Shaping a Minibinder for a Bacterial Nucleotidyl Transferase Domain

Our target is a bacterial polymerase nucleotidyl transferase domain-containing protein.

Target sequence: MAKIIKEKFLINKIILFGSYAYGNPNNNSDIDICIITNDEKRKLEIIREIRKFVIPFLKAPLDLLVYKVEEFKNRAEIKSTIEYKIKNEGILL

The starting binder, with 71 residues in three helices: SSEAIFPIVIRILRAIFRRSSSARDRAALLRSVRRMARLYAAGGSRESQVYSALPSSLAREMEREERARQQ

Here is the predicted structure of the unmutated complex.
Amino acid sequence: MAKIIKEKFLINKIILFGSYAYGNPNNNSDIDICIITNDEKRKLEIIREIRKFVIPFLKAPLDLLVYKVEEFKNRAEIKSTIEYKIKNEGILL
Amino acid sequence: SSEAIFPIVIRILRAIFRRSSSARDRAALLRSVRRMARLYAAGGSRESQVYSALPSSLAREMEREERARQQ
């Protein structure tokens, strides 16, 4: 517990998207979170740790997307992508 | 920025609470946050007690917001 709580992650942005951001969420709506990280090698660890500590609080599935900064930037410039919508309509946390 | 896991979790939980349209779901989340605060406050180390401050503060915030909604 204590060791994992102290560990630091390089987080650029956390963005809420989907129904909770621009829709009408209900009991069955997925909770959609996008994390943009400066960590080159730790995407899977970020995914595991966020899910571990958030899911116990939730009654609905957590949809978690994790990107490196340049990866997200390049995708979000393309209007047809989900990343474009996340960037332009998501709620920055 | 360099962030520990717990502040990240708190930001996510705050957002879920604020965006939930169901008072029952908000109450359930508040109960879970209160439980986390109590578990850390009961820990034997100063570190555990320091980490109880974030969920405690979040629980008080959620309580205030819920009361405001009922007015």

The site on the target combines a largely hydrophobic helical face, including I50, F53, V54 and F57, with strand residues I14, I31 and I33. It also takes in Y20, an asparagine-rich loop from N24 to N27, and the terminal L93.

All structures and outcomes here are computed predictions, not measurements. Each variant is built from the best design so far, called the reference. From here on, residues belong to the binder unless marked as the target's.

Does E3->A + S20->R tighten or loosen the modelled complex? E3 makes a backbone hydrogen bond with target F9, and S20 grazes target Y20. The pair loosens it greatly. The binder shifts, A3 has no lasting contact, and R20 only brushes the surface. We cannot separate the two swaps here.

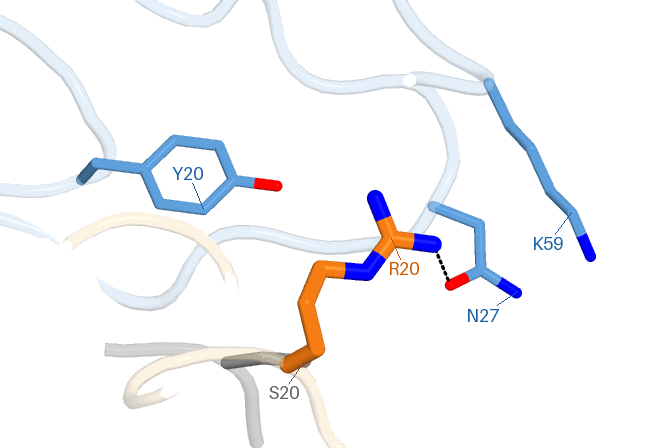
S20->R near target Y20, N27 and K59, with the old side chain gray, the new one orange and target residues blue. In every panel, a dashed line is a polar contact in that particular model; a bond that most other predictions lack is treated as absent in the text.

In which direction does I12->Q + S20->R push predicted binding? I12 rests on target I33 and V54, while S20 skims target Y20. Sharply downward. No reliable placement emerges, plausibly because a polar amide is poorly suited to that hydrophobic patch.

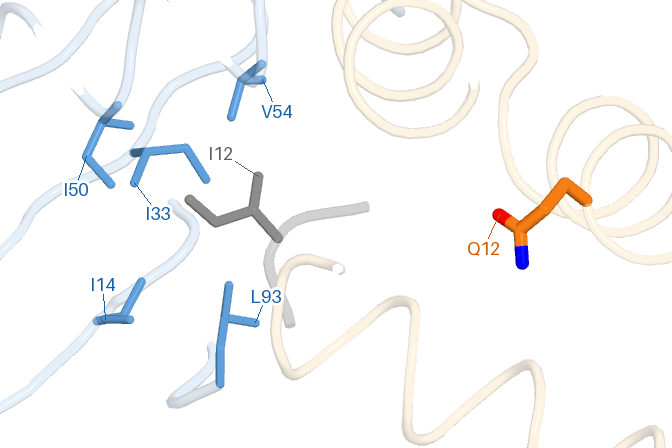
I12->Q, overlaid on the reference pose, with target I33, I50 and V54.

Is there any benefit from E3->A + I16->V + M36->E? The original residues meet target F9, I31 and F57, respectively. None; the set is a predicted liability. V16 and E36 keep those partners, but A3 lets go, and E47 loses its salt bridge to target K6. A charge against an aromatic face may contribute.

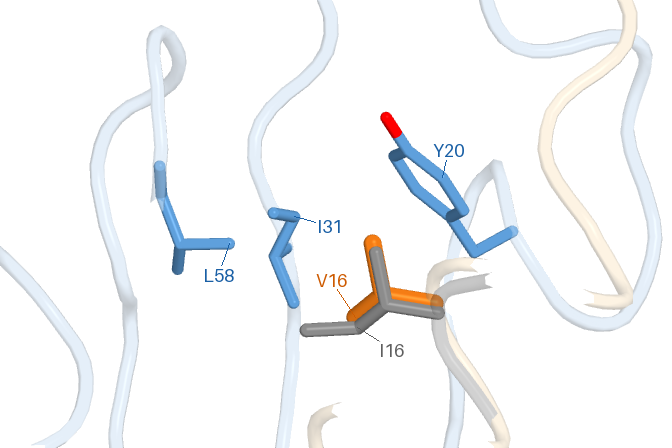
I16->V beside target Y20, I31 and L58.

Does S32->M make the computed complex tighter or looser? The small S32 in helix 2 lies against target F57. Much looser. The binder has no dependable pose, which suggests too little room for methionine.

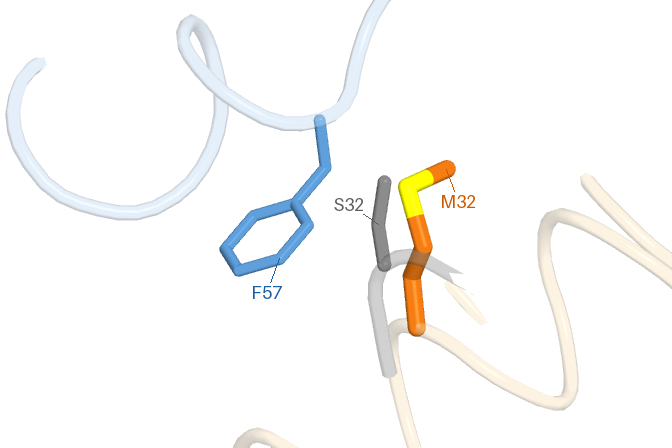
S32->M beside target F57.

Which way does E3->R + I16->V + S22->G move predicted binding? E3 bonds to target F9, I16 meets target I31, and S22 brushes target N27. Downward. V16 keeps its partner, but R3 and G22 make no stable contact. The binder shifts and L13 leaves target F57, a possible source of the cost.

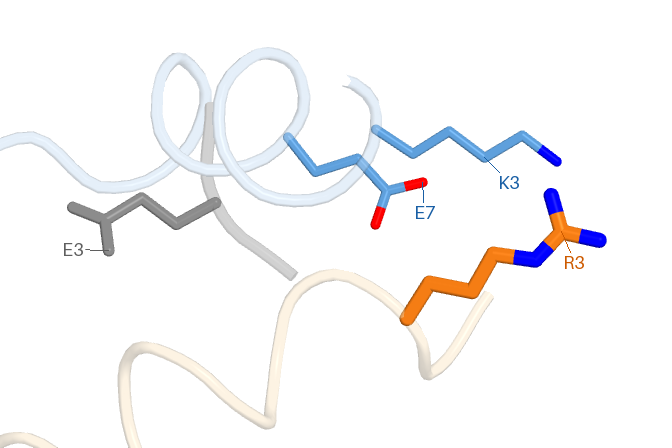
E3->R near target K3 and E7, with the old binder overlaid on the new pose.

Do we gain anything from S20->R + Y51->F? S20 hardly reaches target Y20, and Y51 in helix 3 leans on target I5. Yes, a predicted benefit, and this variant becomes the reference. R20 hydrogen-bonds to target Y20 and lies along target Y20 and N27, while F51 keeps the tyrosine's partner. Arginine's reach may help, though it also appeared in two poorer variants, so neither swap earns sole credit.

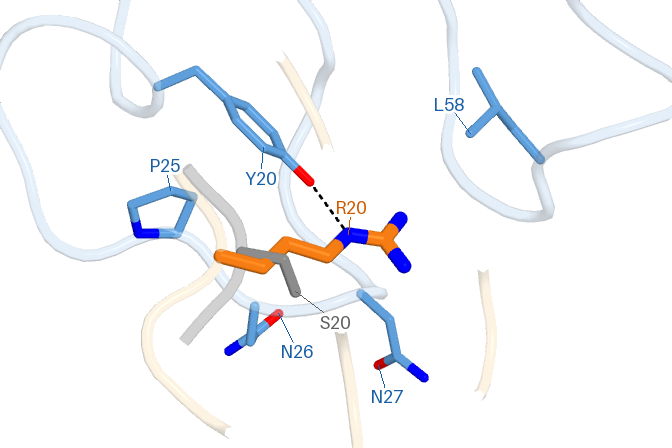
S20->R among target Y20, P25, N26 and N27.

In the model, does E3->A + I16->V + L39->E tighten or loosen the complex? E3 bonds to target F9, I16 touches target Y20, I31 and L58, and L39 has no regular partner. It loosens the complex. A3 loses the backbone bond, the shorter V16 leaves target I31, and E39 stays unengaged. Reduced contact along helix 1 may be responsible.

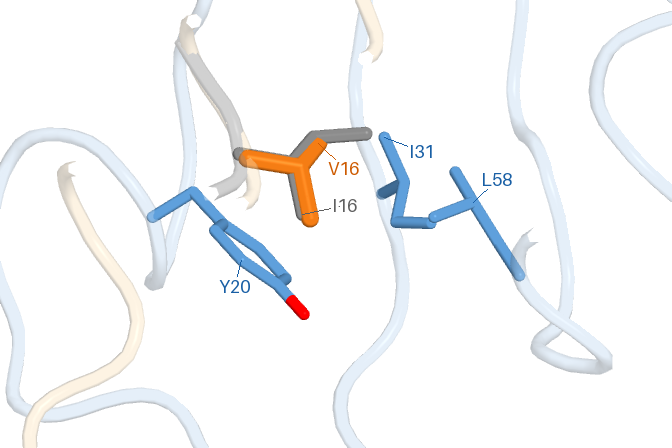
I16->V with target Y20, I31 and L58.

Where does I16->V + L29->F + R35->V send predicted binding? I16 meets target Y20, I31 and L58, L29 grazes target F57 and L58, and R35 hydrogen-bonds to the backbone of target P56. Upward, and all three swaps carry forward. F29 now sits against target F57, V16 retains target Y20 and I31, and V35 disengages. Aromatic packing plausibly outweighs the lost hydrogen bonds, which include those from the S1 and E3 backbones.

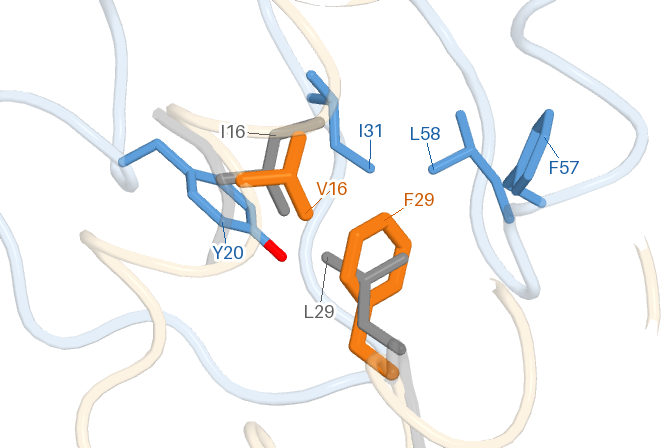
I16->V + L29->F with target Y20, I31, F57 and L58.

Does M36->E alone bring any benefit? M36 covers target P56 and F57. No, it is a predicted liability. E36 touches both as well, so the likely problem is chemistry: a carboxylate gives up water to lie against nonpolar rings that offer little in return.

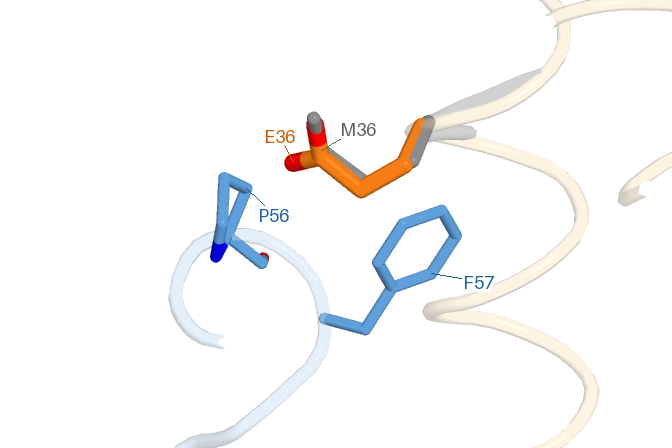
M36->E beside target P56 and F57.

Is the modelled complex tighter or looser with S32->I + F51->V? S32 hydrogen-bonds to the backbone of target F57, and F51 now rests on target F53 and F57. Far looser. The pose changes, I32 trades the bond for packing, and V51 falls out of contact. Crowding at one position and lost coverage at the other could both matter.

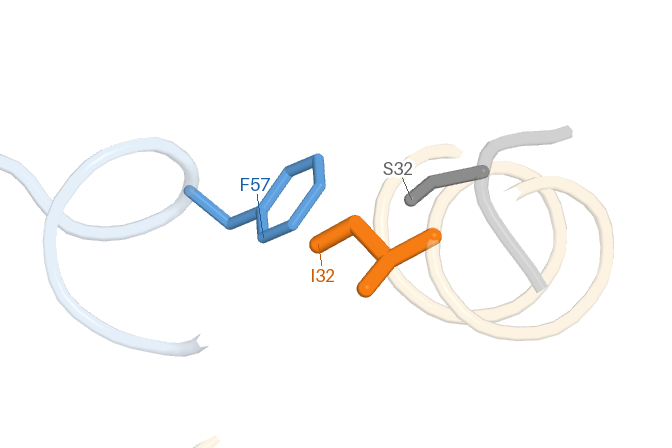
S32->I near target F57, with the old binder overlaid on the new pose.

In which direction does F29->L + M36->E push computed binding? Both residues press on target F57, and M36 also meets target P56. Steeply downward. The binder moves, with L29 on target F57 and L58, and E36 on target F57 alone. Losing a ring and adding a charge probably both suit this patch badly.

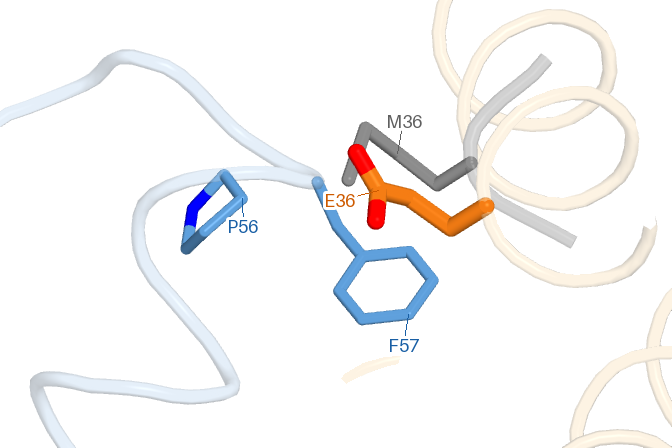
M36->E with target P56 and F57.

Is anything gained with A4->F + I12->L? A4 touches target F9, and I12 fits against target I33 and V54. No, the predicted penalty is large. The model finds no convincing pose. Added bulk or altered branching may spoil the fit of helix 1, but we cannot tell which.

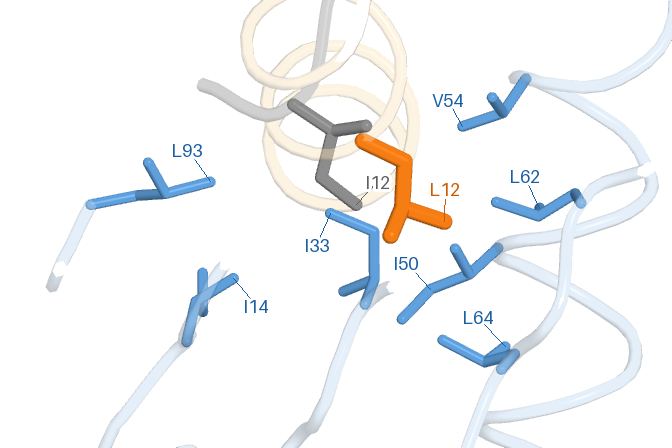
I12->L, overlaid on the reference pose, among target I14, I33, I50 and V54.

Does F6->D + R11->K + E47->Y tighten or loosen the predicted complex? F6 and E47 contact target F53, E47 forms a salt bridge with target K52, and R11 bonds to the backbone of target L93. It loosens the complex severely. D6 disengages, K11 touches target L93 without the bond, and Y47 merely skims target K52. These losses probably add up.

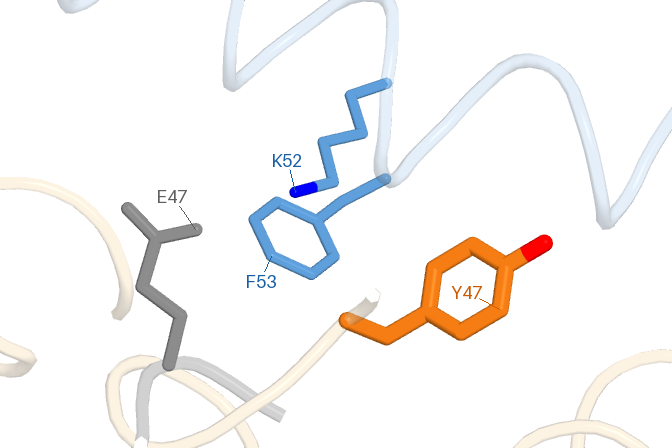
E47->Y near target K52 and F53, with the old binder overlaid on the new pose.

Which way does predicted binding go with V9->P + M36->E? V9 lies on target F53 and V54, and M36 on target P56 and F57. Far downward, with no trustworthy pose. Proline lacks the backbone hydrogen a helix needs, so it may distort helix 1, compounding the glutamate's cost.

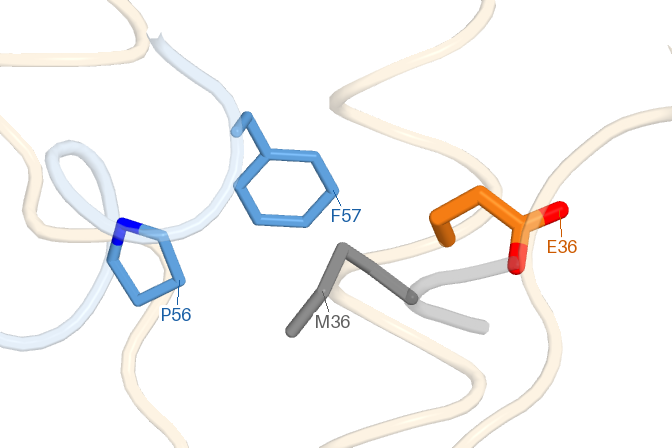
M36->E, overlaid on the reference pose, beside target P56 and F57.

Is there any benefit in S2->T + I5->V? S2 hydrogen-bonds to target E49, and I5 nestles among target F9, E49 and I50. None; this is a major predicted liability. The binder's placement becomes uncertain, suggesting that the start of helix 1 is sensitive even to conservative changes.

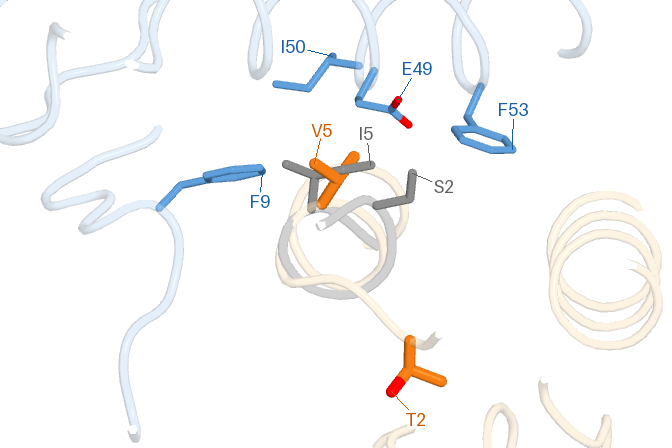
S2->T + I5->V with target F9, E49, I50 and F53.

Does F29->L alone tighten or loosen the modelled complex? F29 lies against target F57. It loosens the complex greatly. L29 meets target L58 instead, and L13 and V33 also lose target F57. This variant isolates the phenylalanine's value, and its ring seems to organize the packing around it.

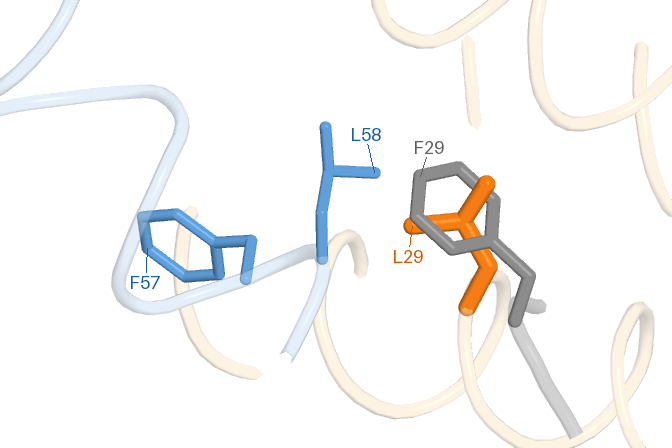
F29->L beside target F57 and L58.

In which direction does P55->L move predicted binding? P55, in helix 3, touches target F57. Upward, making this the reference. L55 keeps the same partner, so the contacts offer no clear explanation. Leucine may suit the helix better, and E47 no longer sits close to the like charge of target E49.

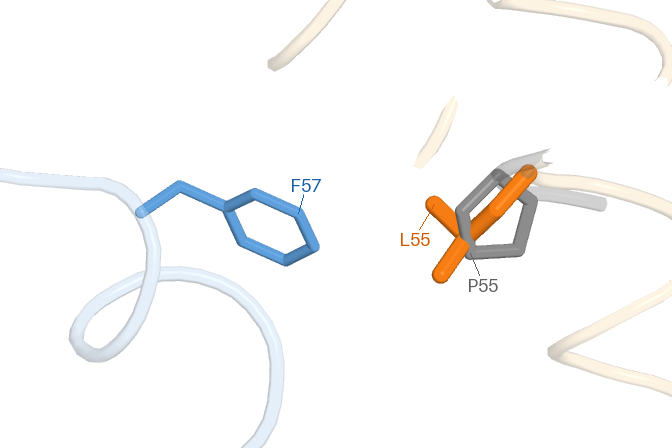
P55->L beside target F57.

Do we benefit from V9->L + R11->K? V9 contacts target F53 and V54, and R11 bonds to the backbone of target L93. No, predicted binding suffers badly. K11 preserves that bond, while L9 exchanges target V54 for target I50. Leucine may fit less well, though these modest changes hardly explain so large a loss.

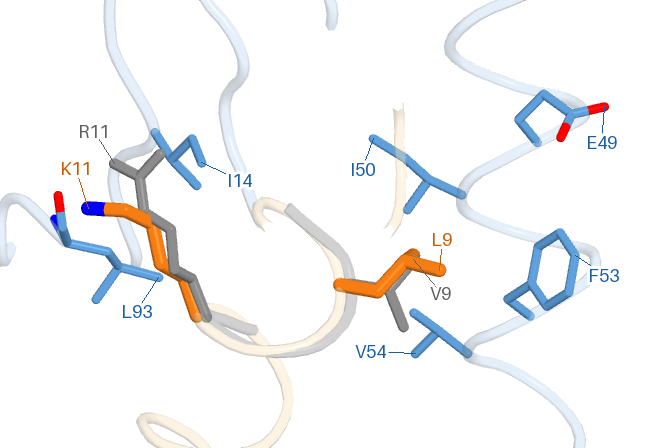
V9->L + R11->K with target I50, F53, V54 and L93.

Does L13->Y + S21->H leave the computed complex tighter or looser? L13 rests on target F57, while S21 touches target N24 and hydrogen-bonds to the backbone of target P25. Much looser. Y13 bonds to the backbone of target F53 and meets target V54 and L58, but F29 and V33 leave target F57. H21 keeps only target N24. Disturbed packing and lost loop bonds are both plausible causes.

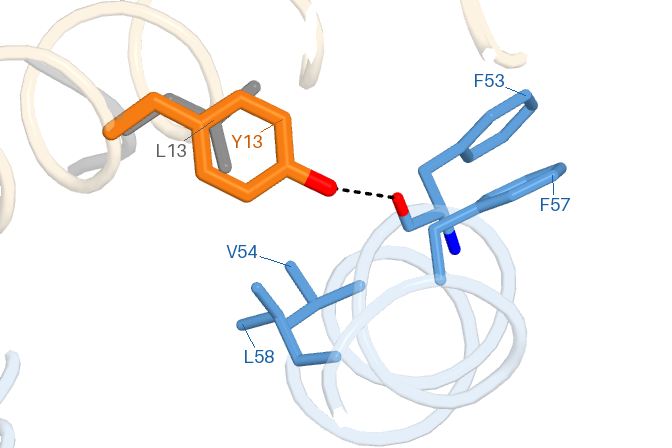
L13->Y among target F53, V54, F57 and L58.

The best design overall carries I16->V + S20->R + L29->F + R35->V + Y51->F + P55->L. It is predicted to bind far better than the start, with a confidently modelled interface.

Final sequence: SSEAIFPIVIRILRAVFRRRSSARDRAAFLRSVRVMARLYAAGGSRESQVFSALLSSLAREMEREERARQQ

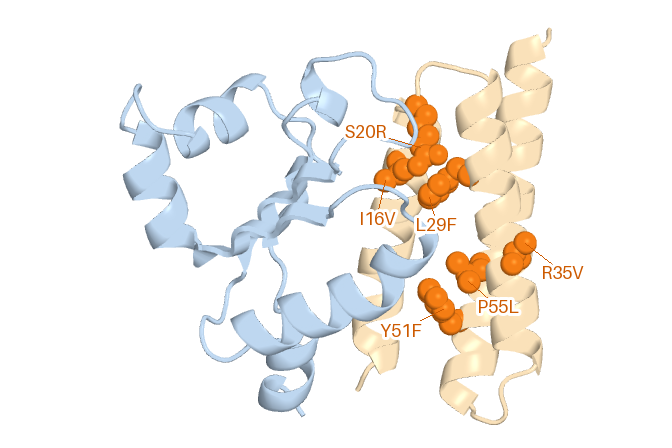
The whole final complex, with the target pale blue, the binder pale orange and side chains that differ from the start as orange spheres.

So what does this target want? The predictions favor a closely fitted aliphatic face on helix 1, where I5, I8, V9, I12 and V16 meet the target's hydrophobic helix and strands. They also favor nonpolar cover for two rings: F6, Y40 and F51 on target F53, and L13, F29, V33, M36 and L55 on target F57. Single swaps support phenylalanine over leucine at 29, serine over methionine at 32, methionine over glutamate at 36, and leucine over proline at 55.

Around that core, the favored design makes hydrogen bonds from S2 to target E49, R11 to target L93, R19 and R20 to target Y20, and S21 to target P25. The predictions argue against negative charge beside target F57 and bulk at binder position 32. With less certainty, since those swaps came in combinations, they also discourage reshaping binder positions 5, 9, 12 and 13.